Client: The site on this target is chemically mixed. Arginines and a lysine give it positive charge, but leucine and valine sit among them, next to polar glutamine and serine. A binder has to answer the charge without wasting the greasy patches. The target is a winged helix-turn-helix transcriptional regulator from Verrucomicrobiae, a member of a fold family best known for binding DNA. The binder is a 68-residue miniprotein.
Target sequence: MRSIKKSPIVVTSPPPKQKLSRPALEKVAGIFSAFADATRLSILQELRGGRLSVGELVANLGTSQANISKHLKLLHQAGLLTREREGLQVFYKVSEDSVYEMCQFACKRLNENAQASITEDYFI
Starting binder: SPSAEEIIAIKLARFQAILSQIPGDPELLSQLITFLDAEEDDAEPGSEEAQGIRAIREQVEEALAELQ

Here is the predicted structure of the unmutated complex.
Amino acid sequence: MRSIKKSPIVVTSPPPKQKLSRPALEKVAGIFSAFADATRLSILQELRGGRLSVGELVANLGTSQANISKHLKLLHQAGLLTREREGLQVFYKVSEDSVYEMCQFACKRLNENAQASITEDYFI
Amino acid sequence: SPSAEEIIAIKLARFQAILSQIPGDPELLSQLITFLDAEEDDAEPGSEEAQGIRAIREQVEEALAELQ
Repeated sequence: MRSIKKSPIVVTSPPPKQKLSRPALEKVAGIFSAFADATRLSILQELRGGRLSVGELVANLGTSQANISKHLKLLHQAGLLTREREGLQVFYKVSEDSVYEMCQFACKRLNENAQASITEDYFI
Repeated sequence: SPSAEEIIAIKLARFQAILSQIPGDPELLSQLITFLDAEEDDAEPGSEEAQGIRAIREQVEEALAELQ
């Protein structure tokens, strides 16, 4: 006897997987760590308008090339940026727009806490 | 056929010859440093290729520092 189950609405999340191992948790923490720096958040903010070269990021953010290159490497190694070469220039862009969902979560919490400055409207 | 070490040495010598023809332009040297940094990052860590690219980048960084 086979029964066909027909549900008009099925709203289920996938079953929870087993707990992540310590090494797997460290990989997840590494992604969060890539966001946890004001210079790296500034880089992500600059990239909202599309790709930028390393030189453009240096000029826009007013810090050294060595500092920008260090932060770009960390973001790229975390998979948050991709890069492409044109001649000697290296351009970076976000790997996908969903990268900004982490930034938006934090910004939303800051905006919702009535303690934010009246002059600030957080958005990255 | 050339060994991996010979291929790397040839690429380094060719690159250094090109570098010697680049005028002392800080912006061009800065662009070259960013290019080499990306090449070094893409190479296998600890490889002779990565080490060779790093050596060239450090020479270019020294040259840029001398212009300032």

Consultant: Everything here, structures and effects on binding alike, is a model's presumably reasonable guess, not a measurement. In the starting model, the binder's second helix does the work. Its Asp37, Glu39, Asp41 and Asp42 form salt bridges with the target's Lys73, Arg83 and Arg85. Thr34 rests against the target's Val54 and Gln65, and Phe35 against Arg85 and Leu88. Ala38 fits closely at Arg83 and Val90, while its backbone hydrogen-bonds to Arg83 and Arg85. This design is the first template.

Client: Start with the binder's Asp37, in the middle of that helix. What does swapping aspartate 37 to phenylalanine do?

Consultant: Predicted binding is unchanged, so the template stays as it is. Asp37 forms a salt bridge with the target's Lys73; Phe37 gives that up and lies against Ser69 instead. Perhaps the aromatic surface gained roughly offsets the charge pairing lost.

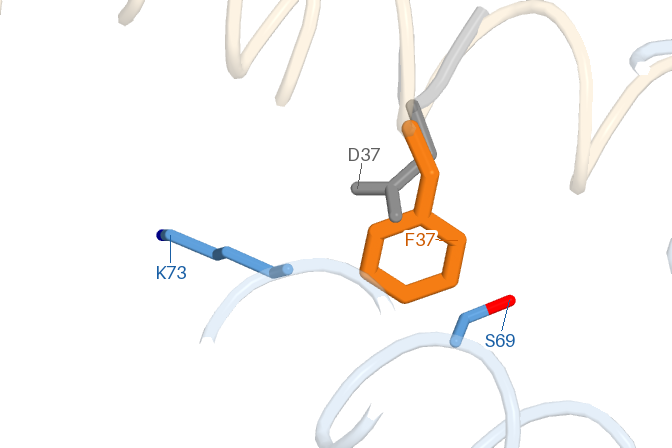
Aspartate 37 to phenylalanine, with the old side chain in gray, the new one in orange and the target's Ser69 and Lys73 in blue. Only one of the repeated predictions is pictured each time, with dashes for its possible hydrogen bonds; only those that persist from model to model count as bonds in the text.

Client: Further along the helix, Asp42 faces two target arginines. What about aspartate 42 to arginine?

Consultant: That swap is predicted to weaken binding, and the template is kept. Asp42 has salt bridges with the target's Arg83 and Arg85. With Arg42 the model no longer settles on a reliable placement for the binder, so no new contacts can be read. The likely reason is charge: a positive side chain replaces a negative one opposite two arginines.

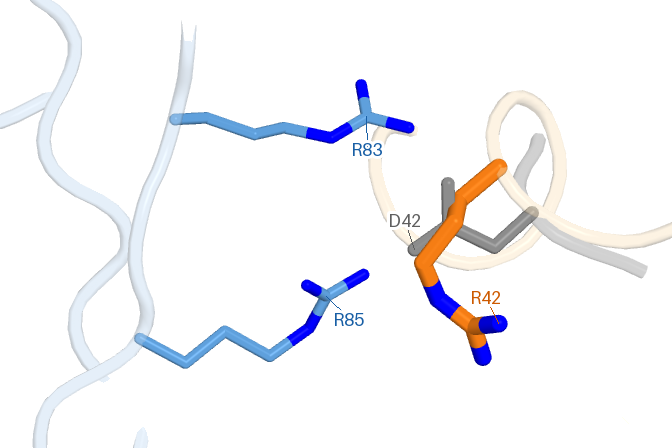
Aspartate 42 to arginine, laid onto the earlier design's pose, near the target's Arg83 and Arg85.

Client: And aspartate 42 to tryptophan, which is large and aromatic but uncharged?

Consultant: This mutant also underperforms the template in silico, and the swap is dropped. The same two salt bridges are at stake, and again the predicted placement can't be trusted. Tryptophan could in principle stack on an arginine, but it can't replace the negative charge, which is probably what counts here.

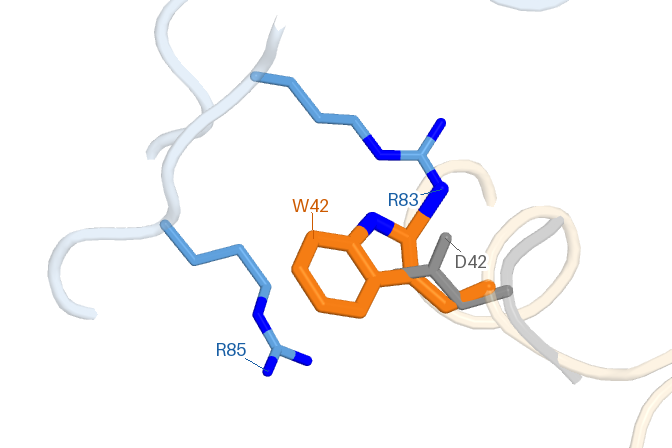
Aspartate 42 to tryptophan, near the target's Arg83 and Arg85.

Client: Thr34 sits nearer the start of the helix, against the target's Val54 and Gln65. What happens with threonine 34 to aspartate?

Consultant: It is predicted to strengthen binding, and the mutant becomes the new template. Asp34 still touches Val54, but its contact with Gln65 is now a hydrogen bond. Nearby, the binder's Gln31 also comes to rest on the target's Gln89. A plausible reading is that a polar, charged side chain suits the polar glutamine better than threonine does.

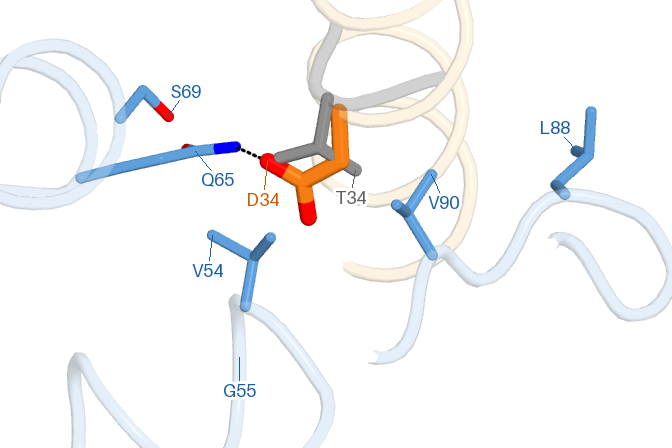
Threonine 34 to aspartate, among target residues including Val54, Gln65 and Leu88.

Client: With Asp34 in place, consider Leu32, which only grazes the target's Leu88. What about leucine 32 to aspartate?

Consultant: Predicted binding is reduced, so Leu32 stays. Asp32 grazes Leu88 just as lightly, but its neighbors suffer: Gln31 loses Leu88, Phe35 loses Arg85, and the backbone of Ala38 loses its hydrogen bond to Arg83. One gain, a hydrogen bond from the binder's Arg14 to the backbone of the target's Gly87, doesn't make up for this. Presumably a charged group is a poor replacement for a greasy one beside leucine.

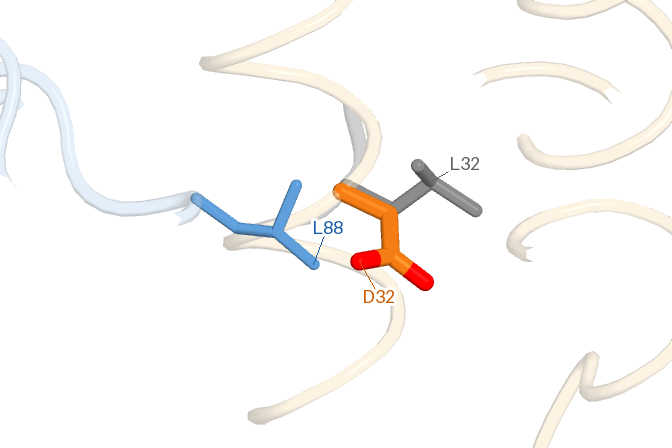
Leucine 32 to aspartate, next to the target's Leu88.

Client: Back to position 37, where the template still has its aspartate. How does aspartate 37 to threonine fare?

Consultant: It underperforms the template in silico and isn't carried forward. Asp37 pairs with the target's Lys73, whereas Thr37 makes no lasting contact with the target. The binder's Asp41 picks up a salt bridge with Lys73, but loses its hydrogen bond to Gln77 and its packing against Arg83. Threonine is probably too small and uncharged to replace what aspartate offers the lysine.

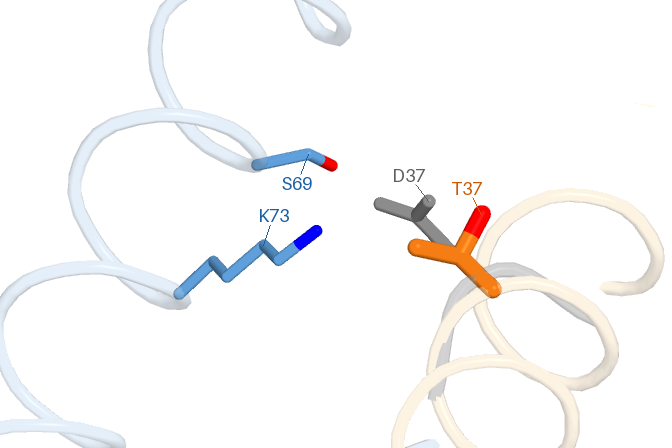
Aspartate 37 to threonine, near the target's Ser69 and Lys73.

Client: Next door is Ala38, close against the target's strand. What about alanine 38 to phenylalanine?

Consultant: The swap is predicted to be severely damaging, and the template stands. Ala38 nestles against the target's Arg83 and Val90, with its backbone hydrogen-bonded to Arg83 and Arg85. With Phe38 the model finds no dependable placement. Size is the likely culprit, since a bulky ring has to go where a single methyl group sat.

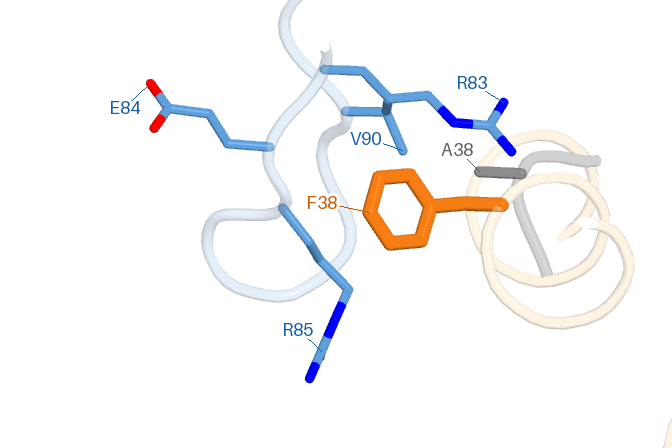
Alanine 38 to phenylalanine, near the target's Arg83, Arg85 and Val90.

Client: Phe35 covers the target's Arg85 and Leu88. Would phenylalanine 35 to isoleucine do the same job?

Consultant: Predicted binding is reduced, and Phe35 remains. Ile35 keeps Leu88 but lets go of Arg85. Elsewhere, Gln31 loses Gln89 and the backbone of Ala38 loses its hydrogen bond to Arg85, while Asp41 gains one to His76. Isoleucine is greasy enough for the leucine, but it lacks the flat aromatic face that can suit an arginine, which may explain the loss.

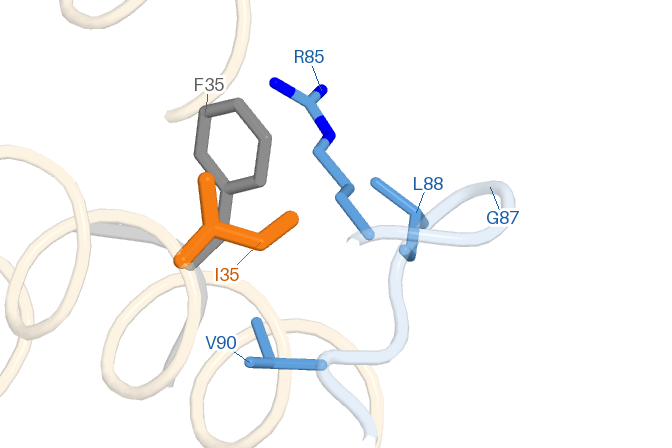
Phenylalanine 35 to isoleucine, near the target's Arg85, Leu88 and Val90.

Client: Gln31, one turn earlier, touches both Leu88 and Gln89 of the target. What does glutamine 31 to methionine do?

Consultant: It is predicted to weaken binding, so the template keeps its glutamine. Met31 still rests on Gln89 but no longer on Leu88. That is odd for a greasy side chain, which should like a leucine. Possibly the polar end of glutamine is worth more in this partly polar spot.

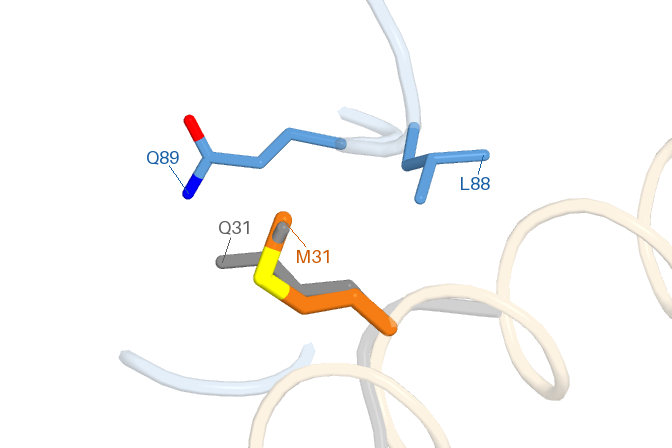
Glutamine 31 to methionine, near the target's Leu88 and Gln89.

Client: Ser30 hydrogen-bonds to the target's Gln65 through both its side chain and its backbone. What of serine 30 to threonine, which keeps the hydroxyl?

Consultant: This mutant underperforms in silico, and Ser30 is retained. Thr30 only brushes Gln65, and both hydrogen bonds are gone. The hydroxyl is still there, so the extra methyl group is the probable problem, leaving too little room for a close approach.

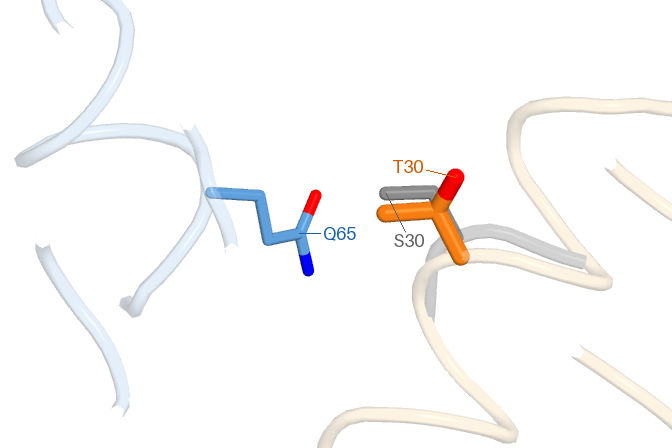
Serine 30 to threonine, next to the target's Gln65.

Client: Glu39 has a salt bridge with the target's Arg85. Try glutamate 39 to methionine, similar in length but neutral.

Consultant: Predicted binding is drastically reduced, and the swap is discarded. The salt bridge has no replacement, and the model can't place this mutant with any assurance. Because the two side chains are close in size, the missing negative charge is the natural suspect.

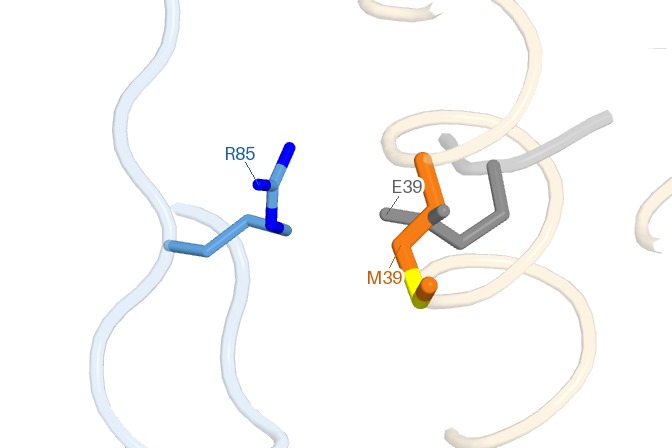
Glutamate 39 to methionine, near the target's Arg85.

Client: Asp42 again, now on the template with Asp34. How about aspartate 42 to threonine, small and polar?

Consultant: It is predicted to be highly damaging, and Asp42 stays. Its salt bridges with the target's Arg83 and Arg85 are lost, and no trustworthy placement emerges. Arginine, tryptophan and threonine differ in size and polarity, but none is negative, which again points to charge.

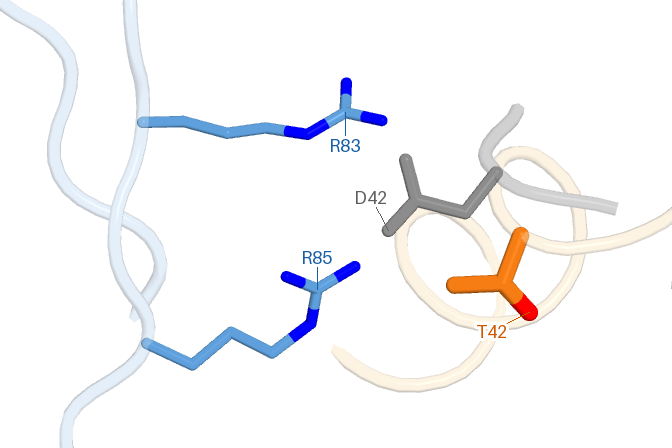
Aspartate 42 to threonine, laid onto the earlier design's pose, near the target's Arg83 and Arg85.

Client: Does glutamine 31 to valine, shorter and branched, behave differently from methionine?

Consultant: No, predicted binding is again reduced, and Gln31 stays. Val31 touches both Leu88 and Gln89 of the target, just as glutamine does, so the contacts don't explain the drop. What valine and methionine share is the loss of glutamine's polar group, which may be the cause.

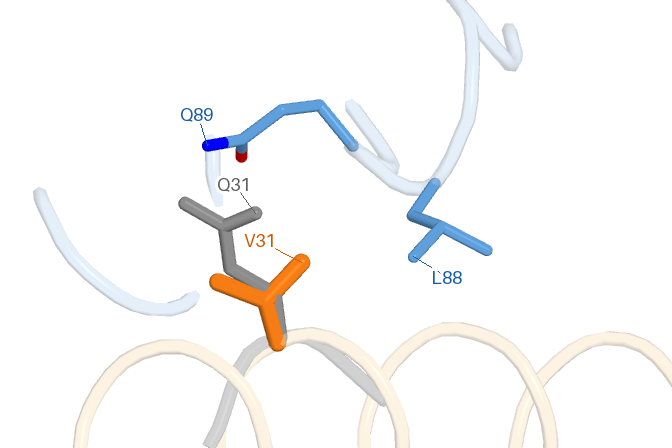
Glutamine 31 to valine, near the target's Leu88 and Gln89.

Client: Now a residue away from the interface: Pro23, in the loop before the second helix. What does proline 23 to glycine do?

Consultant: It strongly outperforms the template in silico and becomes the new template. Neither Pro23 nor Gly23 has a steady contact with the target, so the interface offers no explanation. Glycine is far more flexible than proline, and the loop may let the helix settle better, but that is conjecture.

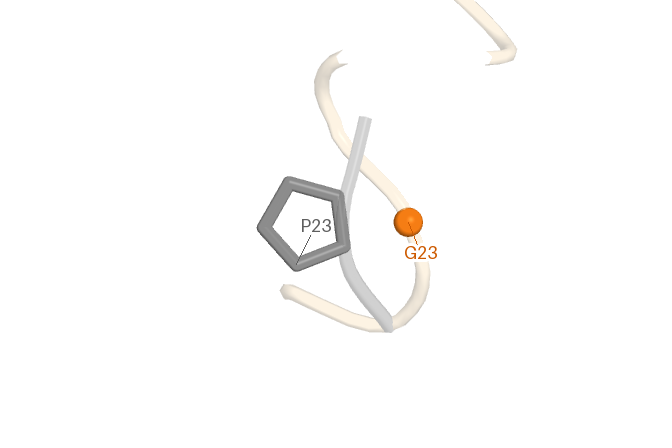
Proline 23 to glycine, with no target residue close enough to be drawn.

Client: With Gly23 and Asp34 both in the template, return to position 38. Could alanine 38 to aspartate exploit the nearby arginines?

Consultant: The swap is predicted to be severely damaging, so Ala38 is kept. Despite the positive charge of the target's Arg83 and Arg85, the model reaches no reliable placement. Aspartate is smaller than phenylalanine but still larger than alanine, so lack of room would account for both results.

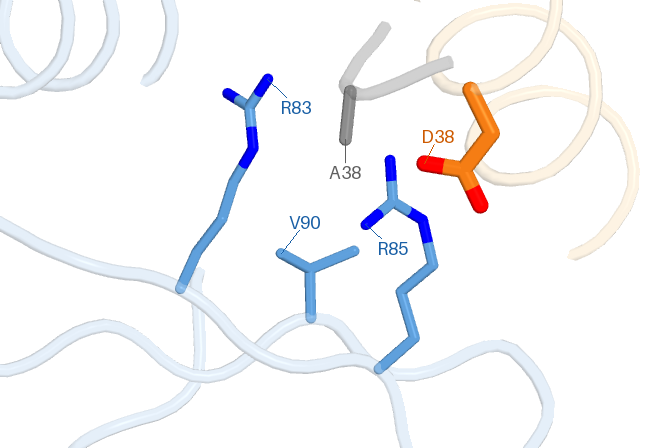
Alanine 38 to aspartate, laid onto the earlier design's pose, near the target's Arg83, Arg85 and Val90.

Client: And glutamate 39 to tryptophan, opposite Arg85?

Consultant: Predicted binding falls sharply, and the template is unchanged. As with methionine, the salt bridge to the target's Arg85 disappears and the placement becomes unreliable. Neither a flexible greasy chain nor a large aromatic one appears to stand in for the negative charge.

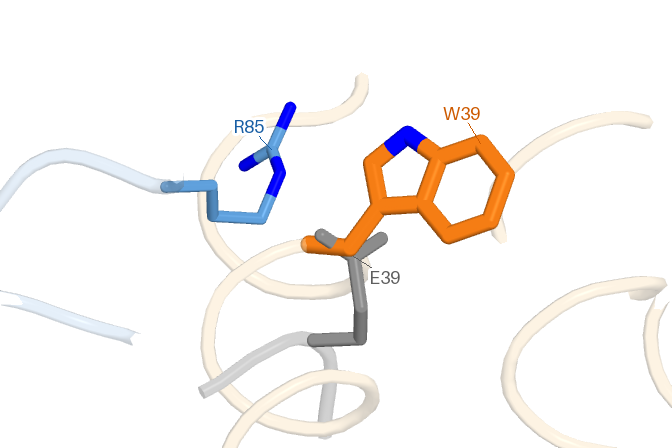
Glutamate 39 to tryptophan, near the target's Arg85.

Client: Leu28 lies near the start of the helix and just reaches the target's Leu88. What about leucine 28 to isoleucine, a change of shape only?

Consultant: It is predicted to weaken binding greatly, and Leu28 stays. Ile28 has the same faint contact with Leu88, so the contacts don't account for so large a drop.

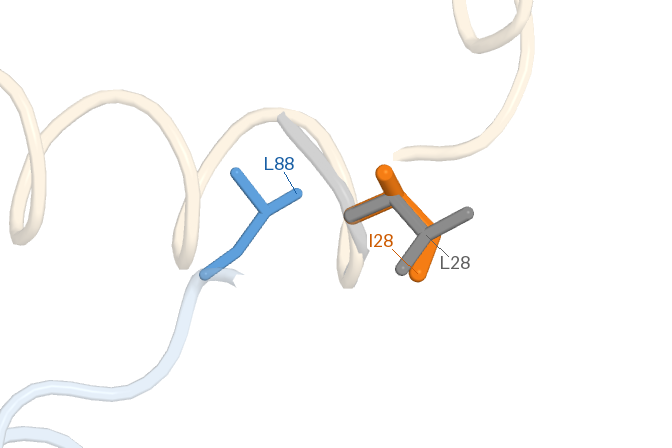
Leucine 28 to isoleucine, near the target's Leu88.

Client: Position 34 now holds aspartate. With Val54 beside it, what does aspartate 34 to phenylalanine do?

Consultant: This mutant falls far below the template in silico, and Asp34 remains. Phe34 does lie against both Val54 and Gln65, and the binder's Phe35 gains Val90. But Asp34's hydrogen bond to Gln65 goes, along with both of those from Ser30. The probable lesson is that greasy surface doesn't repay lost polar contacts at this glutamine.

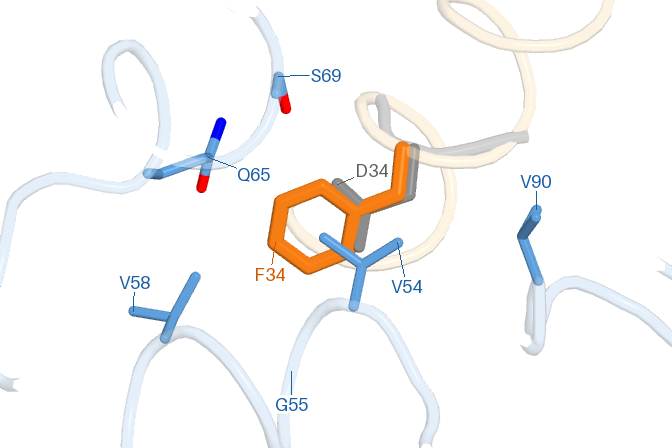
Aspartate 34 to phenylalanine, among target residues including Val54, Gln65 and Val90.

Client: Aspartate 37 to phenylalanine was tried on the starting design. What does it do on the template with Asp34 and Gly23?

Consultant: Here it is predicted to be advantageous, and the mutant becomes the template. In this background Asp37 only skims the target's Ser69 and Lys73, so there is less to lose. Phe37 lies firmly against both, whereas on the starting design it reached only Ser69. Its larger surface probably helps, though which earlier swap makes the difference can't be told.

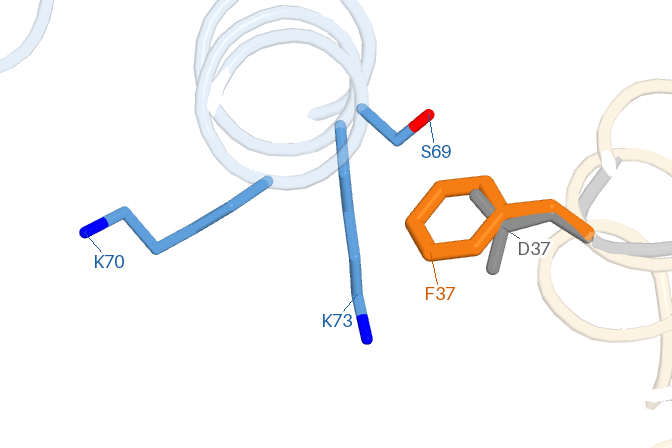
Aspartate 37 to phenylalanine, near the target's Ser69, Lys70 and Lys73.

Client: So which design comes out best overall, and what does it teach?

Consultant: The best is this last template, which carries threonine 34 to aspartate, proline 23 to glycine and aspartate 37 to phenylalanine. Its predicted binding is far stronger than the starting design's.
Final binder: SPSAEEIIAIKLARFQAILSQIGGDPELLSQLIDFLFAEEDDAEPGSEEAQGIRAIREQVEEALAELQ

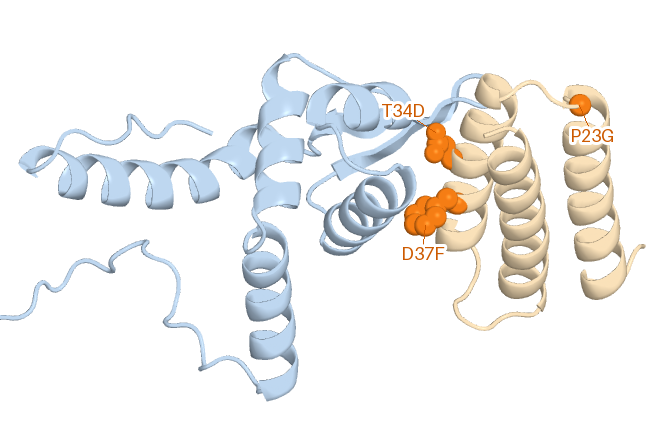
The whole final complex, with the target in pale blue, the binder in pale orange and the side chains that differ from the start as orange spheres.

Client: What, then, does this target want from a binder?

Consultant: The predictions favor a helix that is acidic where it meets the target's arginines. Positions 39 and 42 need a negative side chain, as every neutral or positive replacement tried there does worse. Asp41, which pairs with Arg83, looks useful too, but no swap tests it. Between them, position 38 should stay as small as alanine; even an acid is predicted to fail there.

Near the target's Gln65, the predictions favor serine at 30 and aspartate at 34, and warn against trading their hydrogen bonds for bulk or grease. At 31, glutamine is preferred to either greasy replacement. Toward Leu88 and Arg85, phenylalanine suits 35, and leucine is best kept at 28 and 32, though the reason at 28 is unclear.

Position 37 depends on context: phenylalanine is neutral on the starting design and helpful on the later one, while threonine is too slight to hold Lys73. And glycine at 23 is a reminder to look beyond the interface, since a large predicted gain can come from a loop that never touches the target.